How does a small protein get a grip on a surface built mostly of loops, where aromatic rings and leucines lie among charged side chains and exposed backbone? It has to cover the greasy patches while giving partners to the polar groups it cuts off from water. That is the problem posed by a site on the WD40-like Beta Propeller Repeat protein from Aquimarina.

The target sequence: MKPKTLIACIVFCSWLSQPIQSQSISNSKPITEEGEYSTPVWSPDGQKILFTDHHNDELFVIDLIHENKITKVKNGQGIGYLANWSTDSKSIIFREKPKDGLFSDILVKSINLKTKAEKTLNNVHPDNTDLSLQKKSNKNLIVYINLQTLKLEAKEGINGKPWVITKEEGQYYHPIVSPDQKQVVVHEGPNIYLYPIYKKQERISLGYGLASSWLPNNNGVITFEDKSIDGHTISASDLFYISAKTVSKTQLTNSNDIIETWGDVSPDGKRIAFSDEKSGRIFIADLNFKN

The starting design, a helical minibinder of 90 residues: MEKLLKLVREMKEMLDNGDFYVDDLIEEYEDIKKELEKYGFYEELESLDKAFKQLKKANPPPPPELFTIYRHIYKQLSEVEKKVEKLLKK

In silico complex, binder last:
Amino acid sequence: MKPKTLIACIVFCSWLSQPIQSQSISNSKPITEEGEYSTPVWSPDGQKILFTDHHNDELFVIDLIHENKITKVKNGQGIGYLANWSTDSKSIIFREKPKDGLFSDILVKSINLKTKAEKTLNNVHPDNTDLSLQKKSNKNLIVYINLQTLKLEAKEGINGKPWVITKEEGQYYHPIVSPDQKQVVVHEGPNIYLYPIYKKQERISLGYGLASSWLPNNNGVITFEDKSIDGHTISASDLFYISAKTVSKTQLTNSNDIIETWGDVSPDGKRIAFSDEKSGRIFIADLNFKN
Amino acid sequence: MEKLLKLVREMKEMLDNGDFYVDDLIEEYEDIKKELEKYGFYEELESLDKAFKQLKKANPPPPPELFTIYRHIYKQLSEVEKKVEKLLKK
Repeated sequence: MKPKTLIACIVFCSWLSQPIQSQSISNSKPITEEGEYSTPVWSPDGQKILFTDHHNDELFVIDLIHENKITKVKNGQGIGYLANWSTDSKSIIFREKPKDGLFSDILVKSINLKTKAEKTLNNVHPDNTDLSLQKKSNKNLIVYINLQTLKLEAKEGINGKPWVITKEEGQYYHPIVSPDQKQVVVHEGPNIYLYPIYKKQERISLGYGLASSWLPNNNGVITFEDKSIDGHTISASDLFYISAKTVSKTQLTNSNDIIETWGDVSPDGKRIAFSDEKSGRIFIADLNFKN
Repeated sequence: MEKLLKLVREMKEMLDNGDFYVDDLIEEYEDIKKELEKYGFYEELESLDKAFKQLKKANPPPPPELFTIYRHIYKQLSEVEKKVEKLLKK
């Protein structure tokens, strides 16, 4: 009986010492064929994903509830760059260079997915990085890079008095506002910084990488860390989660077969979409977050 | 001043075509920077220098979210082009 007791004790200790992942992904599946697809964005209703090509020249929508049917919505030079959904999930908001126009002539437009009706949005500046913030409230938060100073600024409403968010020296880019609009992540060089929007508090460094999505519960961000051998193509990348509360960093992927970039969290927080730079496919996976 | 105009037009063409490497833009900017300093385009120089410092800090390949910075560069180059064309016309 002694050897069995010793074996049971060894097995029990191994069981108790087993690491428990607090955040992970599982069940990664491609939702497109091979191609040059990138930068997936969930619709607010969770039923569709917007994506583009590697050159940002196409707008694609995949309908997750209708057998993953892909629609080519529109094409144009740079049209896919940070395109986003209207809040009602019915339209895509995008930048368009007019036919025969110059790069300086870019307008912000919307296209209704059902009717195909297009509308020019004259109250949205094409230099705003988050086109989804064009709301109808009288105090819409607007967060943007001031292109004369390269500082992150905010204002409330188009006629609001702006204030500077990024008081530290640097040239900032790619702000991502939290769903509750209390915080923003922004980039300076290779690093991610977390700022309060309305409070004078010190920024928090989130470290190296590129942020792509907030969790809908405001607890943290999805990032990726891409590498390039030739300076033109991405040769390796993985997805990470960084807590906005503790700054803890969890690696979500560790695969050589998939070069994961541009993770986007579903509105219910239960799934993540991402690009694979190797196959040019869009993937979806389950997002397993421990409370 | 004709050198500056040529360099500005060449970079605007690169941006319009969308067929460029970030390192090539940065290298060509060094020549533009010297010409801007020489002719005293200090407002445009300050704005462009900040934008190109941003490009230098991004890891290669540059993230697609830098499109707004490329658009800003294009606008500043267009202001330089306009000013130089007026000066050469005299």

Every structure and every verdict on binding here comes from prediction, and none has been measured. Each step makes substitutions in the parent, the best design so far, and is judged against it. Substituted residues always belong to the binder, and the residues they touch belong to the target.

What happens on changing aspartate 16 to leucine in helix 1 and lysine 57 to glutamate in helix 3? The starting design cannot be placed reliably on the target, so neither residue has known contacts. The variant is expected to be a weaker binder. Its placement is uncertain too, leaving the result unexplained.

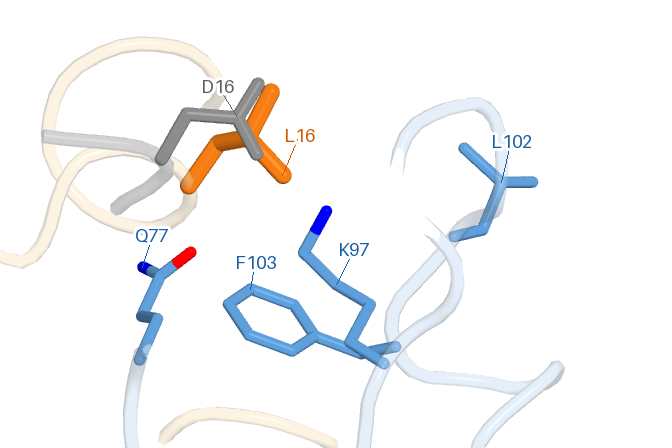
Aspartate 16 to leucine, with the old side chain gray, the new one orange, and target residues Gln77, Lys97, Leu102 and Phe103 blue. Throughout, dashed lines are the polar contacts of just the one model drawn; only those that persist from model to model count as bonds in the text.

What about proline 60 to alanine, in the loop before helix 4, with phenylalanine 67 to leucine and arginine 71 to isoleucine in that helix? Again a weaker binder is expected, and there is no dependable pose to show why.

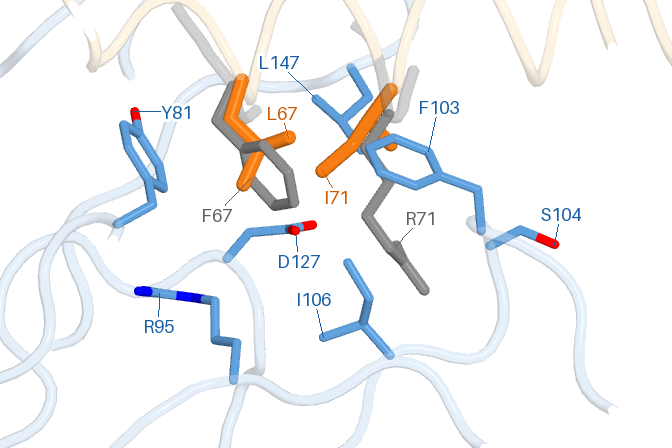
Arginine 71 to isoleucine and phenylalanine 67 to leucine, with target Tyr81, Phe103, Asp127 and Leu147.

How does aspartate 16 to glutamate fare alongside two loop substitutions, alanine 58 to valine and asparagine 59 to alanine? This design is expected to bind more weakly. Neither it nor the parent offers trustworthy contacts to compare.

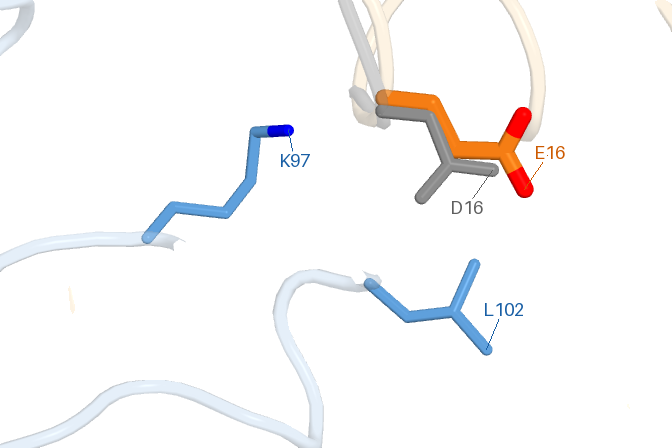
Aspartate 16 to glutamate, the old binder overlaid on the new pose, with target Lys97 and Leu102.

What does tyrosine 74 to serine, in helix 4, do alone? The prediction is a weaker binder, though with the binding mode unsettled, no lost contact can be blamed.

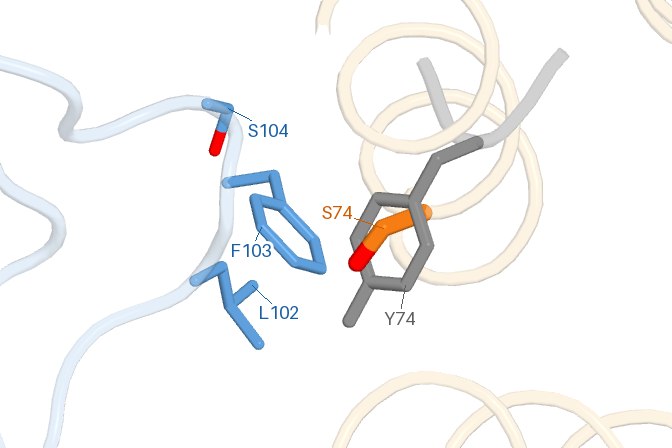
Tyrosine 74 to serine, with target Leu102, Phe103 and Ser104.

What follows from proline 61 to arginine in the loop and lysine 75 to tyrosine in helix 4? The pair is expected to make a far stronger binder, which becomes the parent. A credible pose appears: binder Tyr75 rests against and hydrogen-bonds to Gln148, while binder Arg61 only grazes His54, Asp226, His232 and Ile234. The new hydrogen bond or a loop freed of one proline could help, but this step cannot separate them.

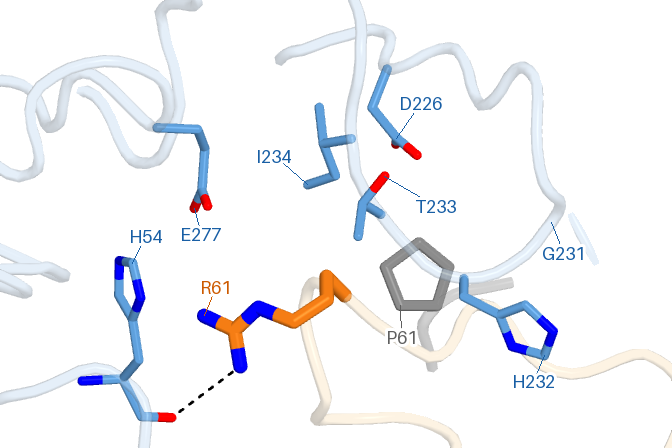
Proline 61 to arginine, with target His54, Asp226, His232 and Ile234.

In helix 4, binder Thr68 leans on Tyr173; what comes of threonine 68 to isoleucine? It is expected to be a weaker binder. Isoleucine additionally reaches Ile145 and Leu147, but binder Pro64 loses Leu210. The larger side chain may nudge the helix out of position.

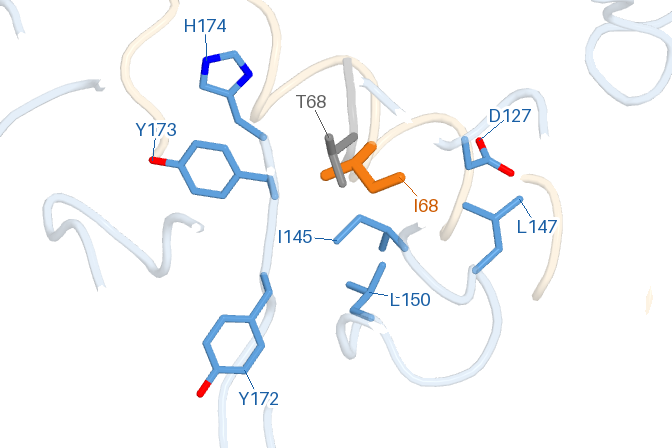
Threonine 68 to isoleucine, with target Ile145, Leu147 and Tyr173.

The binder's loop residue Pro62 lies against Leu210 and Phe224; how does proline 62 to lysine fare? A stronger binder is expected, and the substitution is kept. Lysine stays on Leu210 and hydrogen-bonds to the backbone of Pro190 and Gly209, while neighbouring Arg61 gains contact with Thr233 and a hydrogen bond to the Gly231 backbone. Unlike proline, lysine can donate hydrogen bonds, and its flexibility probably lets the loop settle.

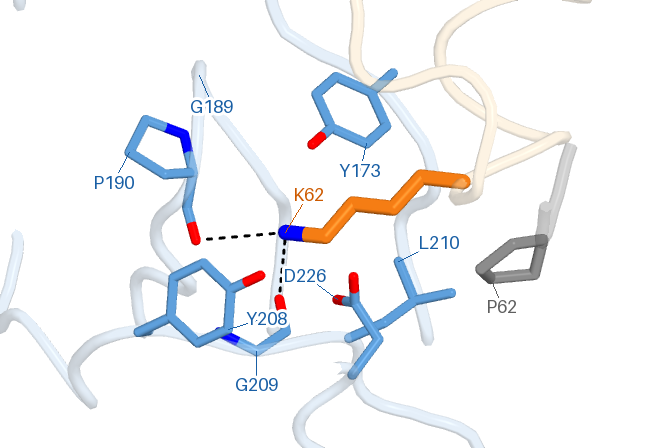
Proline 62 to lysine, with target Pro190, Gly209 and Leu210.

What if aspartate 16 to isoleucine, glutamine 54 to methionine and arginine 61 to glutamate come together? In the parent, Asp16 forms a salt bridge with Lys97 and a hydrogen bond to the Phe103 backbone, Gln54 in helix 3 hydrogen-bonds to Gln171, and Arg61 pairs with Asp226. The result is expected to be a far weaker binder. All those bonds vanish, and although Met54 touches Leu150 and Gln171, Glu61 retains only Ile234. Reversing the charge beside target Asp226 is a plausible cause, but is not isolated.

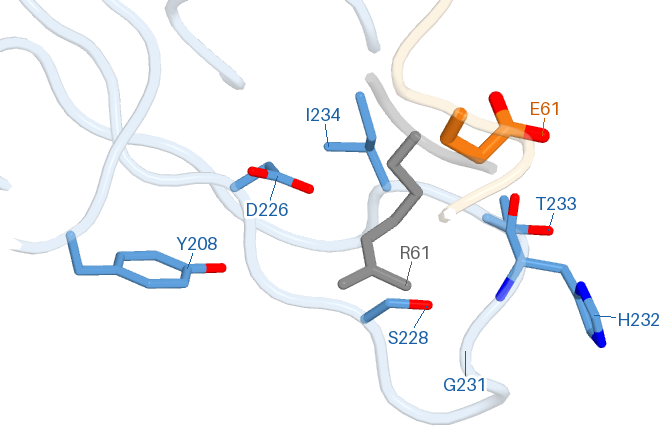
Arginine 61 to glutamate, with target Asp226, Gly231 and Ile234.

Now that binder Tyr74 rests on Phe103, what does tyrosine 74 to serine do? Predicted binding is about the same, so the parent stays. Serine makes no lasting contact, and binder Gln54 loses its hydrogen bond to Gln171, suggesting that neither the ring nor that bond matters much here.

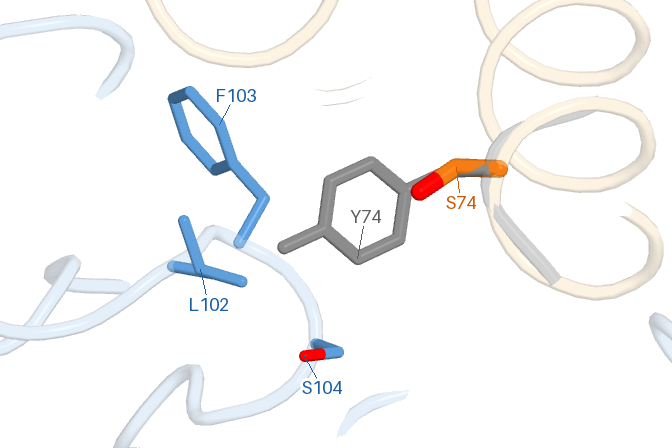
Tyrosine 74 to serine, beside target Leu102, Phe103 and Ser104.

What is the effect of lysine 62 to glutamate, proline 64 to lysine and threonine 68 to valine? Binder Lys62 holds the target backbone, Pro64 in helix 4 sits against His174, Leu210 and Trp262, and Thr68 meets Tyr173. A much weaker binder is expected. Val68 keeps Tyr173, but Glu62 loses the backbone bonds, Lys64 trades Leu210 for Tyr81 and Leu82, and binder Arg61 loses its bond to Gly231. The loop appears unseated, though no single substitution can be blamed.

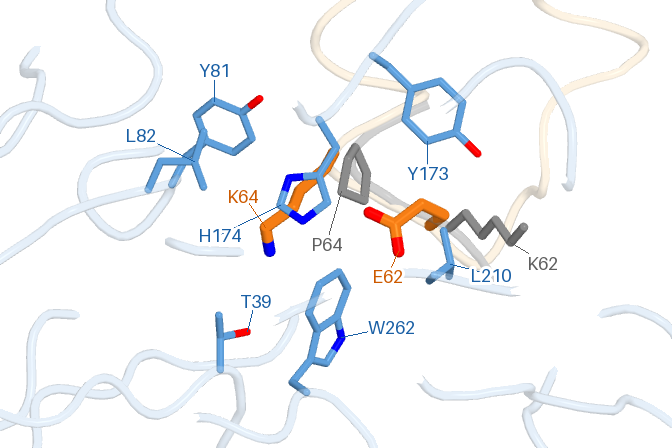
Proline 64 to lysine and lysine 62 to glutamate, with target Tyr81, His174, Leu210 and Trp262.

Binder Asp16 pairs with Lys97; what happens with aspartate 16 to asparagine? The variant is expected to bind about as well, and is not adopted. The salt bridge goes, but asparagine keeps hydrogen bonds to Gln77 and Phe103 and adds one to the Gly101 backbone. The charge seems dispensable.

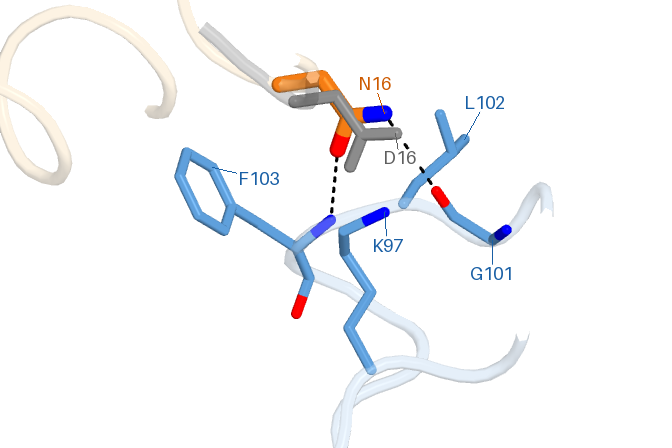
Aspartate 16 to asparagine, with target Lys97, Gly101 and Phe103.

What about swapping charges, lysine 62 to glutamate and glutamate 65 to lysine? The parent's Lys62 bonds to Pro190 and Gly209, and its Glu65 in helix 4 touches Tyr173. This is expected to be a far weaker binder. Lys65 still touches Tyr173, but Glu62 loses those bonds and approaches Asp226, while binder Arg61 switches its salt bridge from Asp226 to Glu277. Repulsion between the two acids is the likeliest explanation.

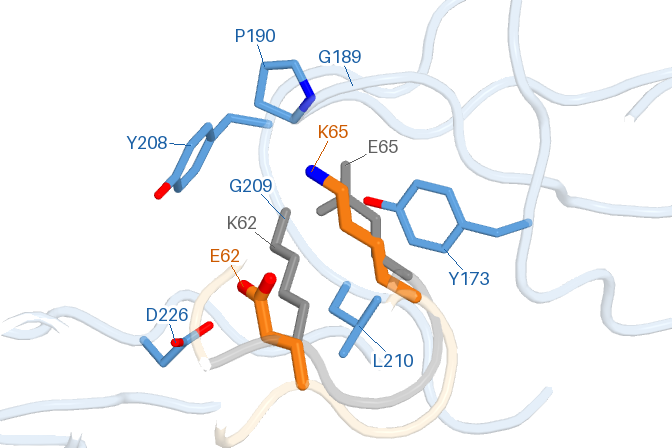
Lysine 62 to glutamate and glutamate 65 to lysine, with target Tyr173, Pro190, Gly209 and Asp226.

How do glutamine 54 to histidine, glutamate 65 to aspartate and arginine 71 to phenylalanine fare? The first two positions contact Gln171 and Tyr173, respectively, while binder Arg71 lies on Leu147 and forms a salt bridge with Asp127. Weaker binding is expected. His54 and Asp65 keep their partners, and Phe71 touches Phe103 and Leu147 but cannot pair with Asp127. The lost salt bridge may outweigh the added aromatic contact.

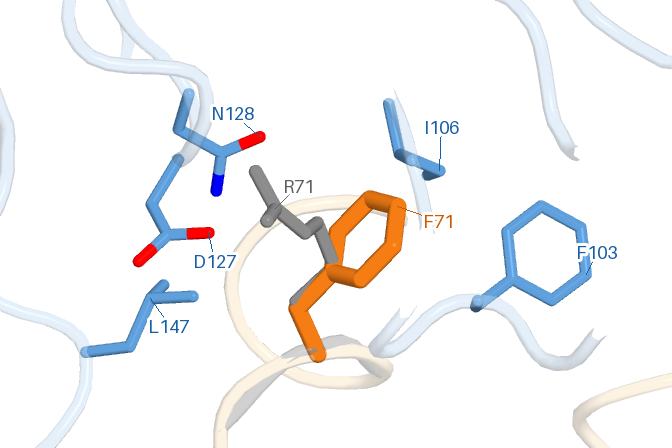
Arginine 71 to phenylalanine, with target Phe103, Asp127 and Leu147.

And glutamine 54 to leucine, glutamate 65 to glutamine and tyrosine 74 to serine, at positions touching Gln171, Tyr173 and Phe103, respectively? The design is expected to be a stronger binder, and all three are carried forward. Leu54 meets Gln171 without a hydrogen bond, Gln65 stays on Tyr173, and Ser74 has no stable partner. Binder Pro60 gains His232 while binder Lys62 leaves Leu210. These contacts do not clearly explain the gain.

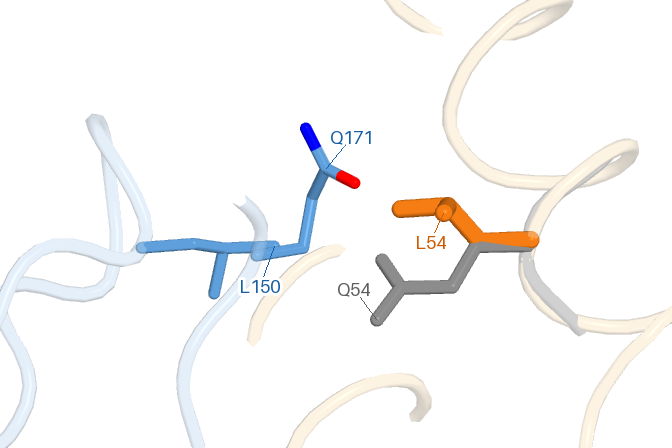
Glutamine 54 to leucine, with target Leu150 and Gln171.

What results from aspartate 16 to asparagine, phenylalanine 67 to glutamine and glutamine 76 to asparagine? The parent's Asp16 contacts Gln77, Lys97 and Phe103, its Phe67 lies on Tyr81, and its Gln76 in helix 4 has no regular partner. Expected binding is essentially unchanged, and the parent stands. Asn16 keeps Gln77 and Phe103, and Gln67 still meets Tyr81, so a ring seems unnecessary there.

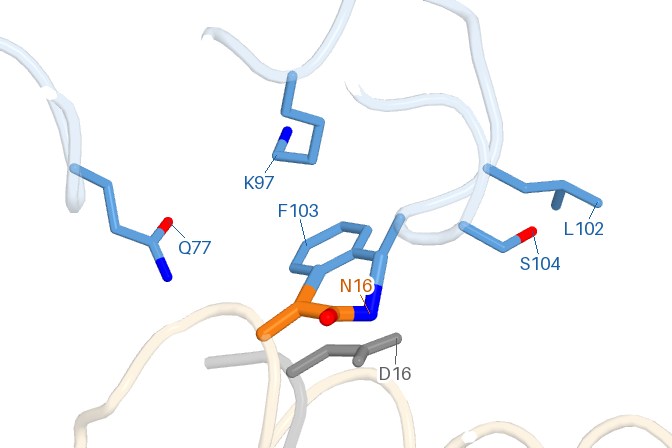
Aspartate 16 to asparagine, with target Gln77, Lys97 and Phe103.

What of lysine 62 to asparagine with serine 78 to alanine? Binder Lys62 bonds to the target backbone, whereas Ser78 in helix 4 makes no persistent contact. A comparable binder is expected, and neither substitution is kept. Asn62 hydrogen-bonds to Tyr173 and touches Leu210, which binder Pro64 releases. A neutral polar residue can apparently stand in for lysine.

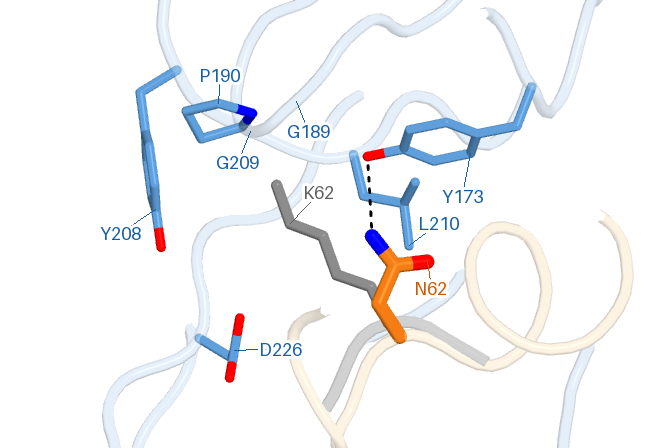
Lysine 62 to asparagine, with target Tyr173, Pro190, Gly209 and Leu210.

What happens with asparagine 17 to lysine, arginine 61 to histidine and glutamine 65 to histidine? In the parent, Asn17 in helix 1 bonds through its backbone to Gln77, Arg61 engages Asp226 and Gly231, and Gln65 touches Tyr173. The variant is expected to be a much weaker binder. Lys17 and His65 keep those contacts, but His61 gives up Asp226, Ser228 and Gly231, bonding instead to the His232 backbone. Binder Asp16 and Lys62 also lose bonds to Gln77 and Pro190, respectively. Histidine, shorter and mostly neutral, probably cannot do arginine's job, though the other substitutions may contribute.

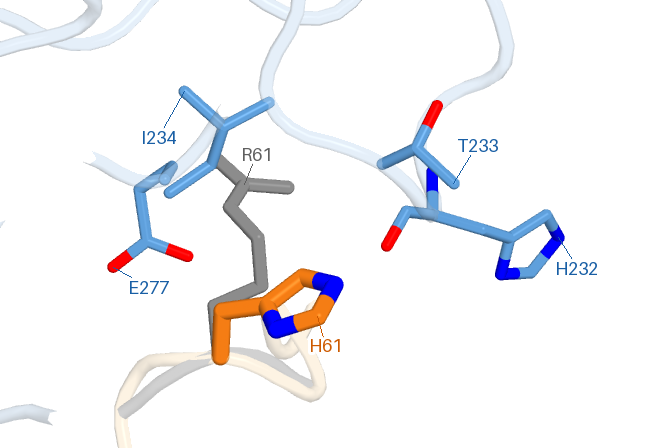
Arginine 61 to histidine, the old binder overlaid on the new pose, with target His232, Thr233 and Ile234.

The best design differs from the start by Leu54, Arg61, Lys62, Gln65, Ser74 and Tyr75. It is expected to be a far stronger binder than the starting design, with a confidently modelled interface.

Its sequence: MEKLLKLVREMKEMLDNGDFYVDDLIEEYEDIKKELEKYGFYEELESLDKAFKLLKKANPRKPPQLFTIYRHISYQLSEVEKKVEKLLKK

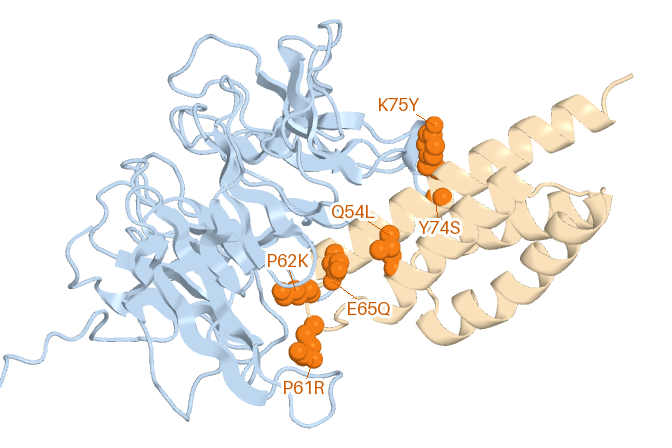
The final complex, with the target pale blue, the binder pale orange and the side chains that differ from the start as orange spheres.

The predictions favor a binder that grips this target through the loop before helix 4 and the helix itself. Position 61 appears to want arginine, long and positive, to reach target Asp226 and the Gly231 backbone, although it is never changed alone. Position 62 suits a hydrogen-bond donor such as lysine or asparagine. Along the helix, the favored design sets Pro64 against target His174, Leu210 and Trp262, a small Thr68 on target Tyr173, a positive Arg71 by target Asp127, and Tyr75 on target Gln148.

There is more latitude at binder positions 16, 67 and 74, which accept asparagine, glutamine and serine once the pose is established, and positions 54 and 65 do well as leucine and glutamine. The predictions argue against isoleucine at 68 and, on the evidence of combined substitutions, against an acid at 61 or 62, histidine at 61, lysine at 64, and giving up the salt bridge at 71.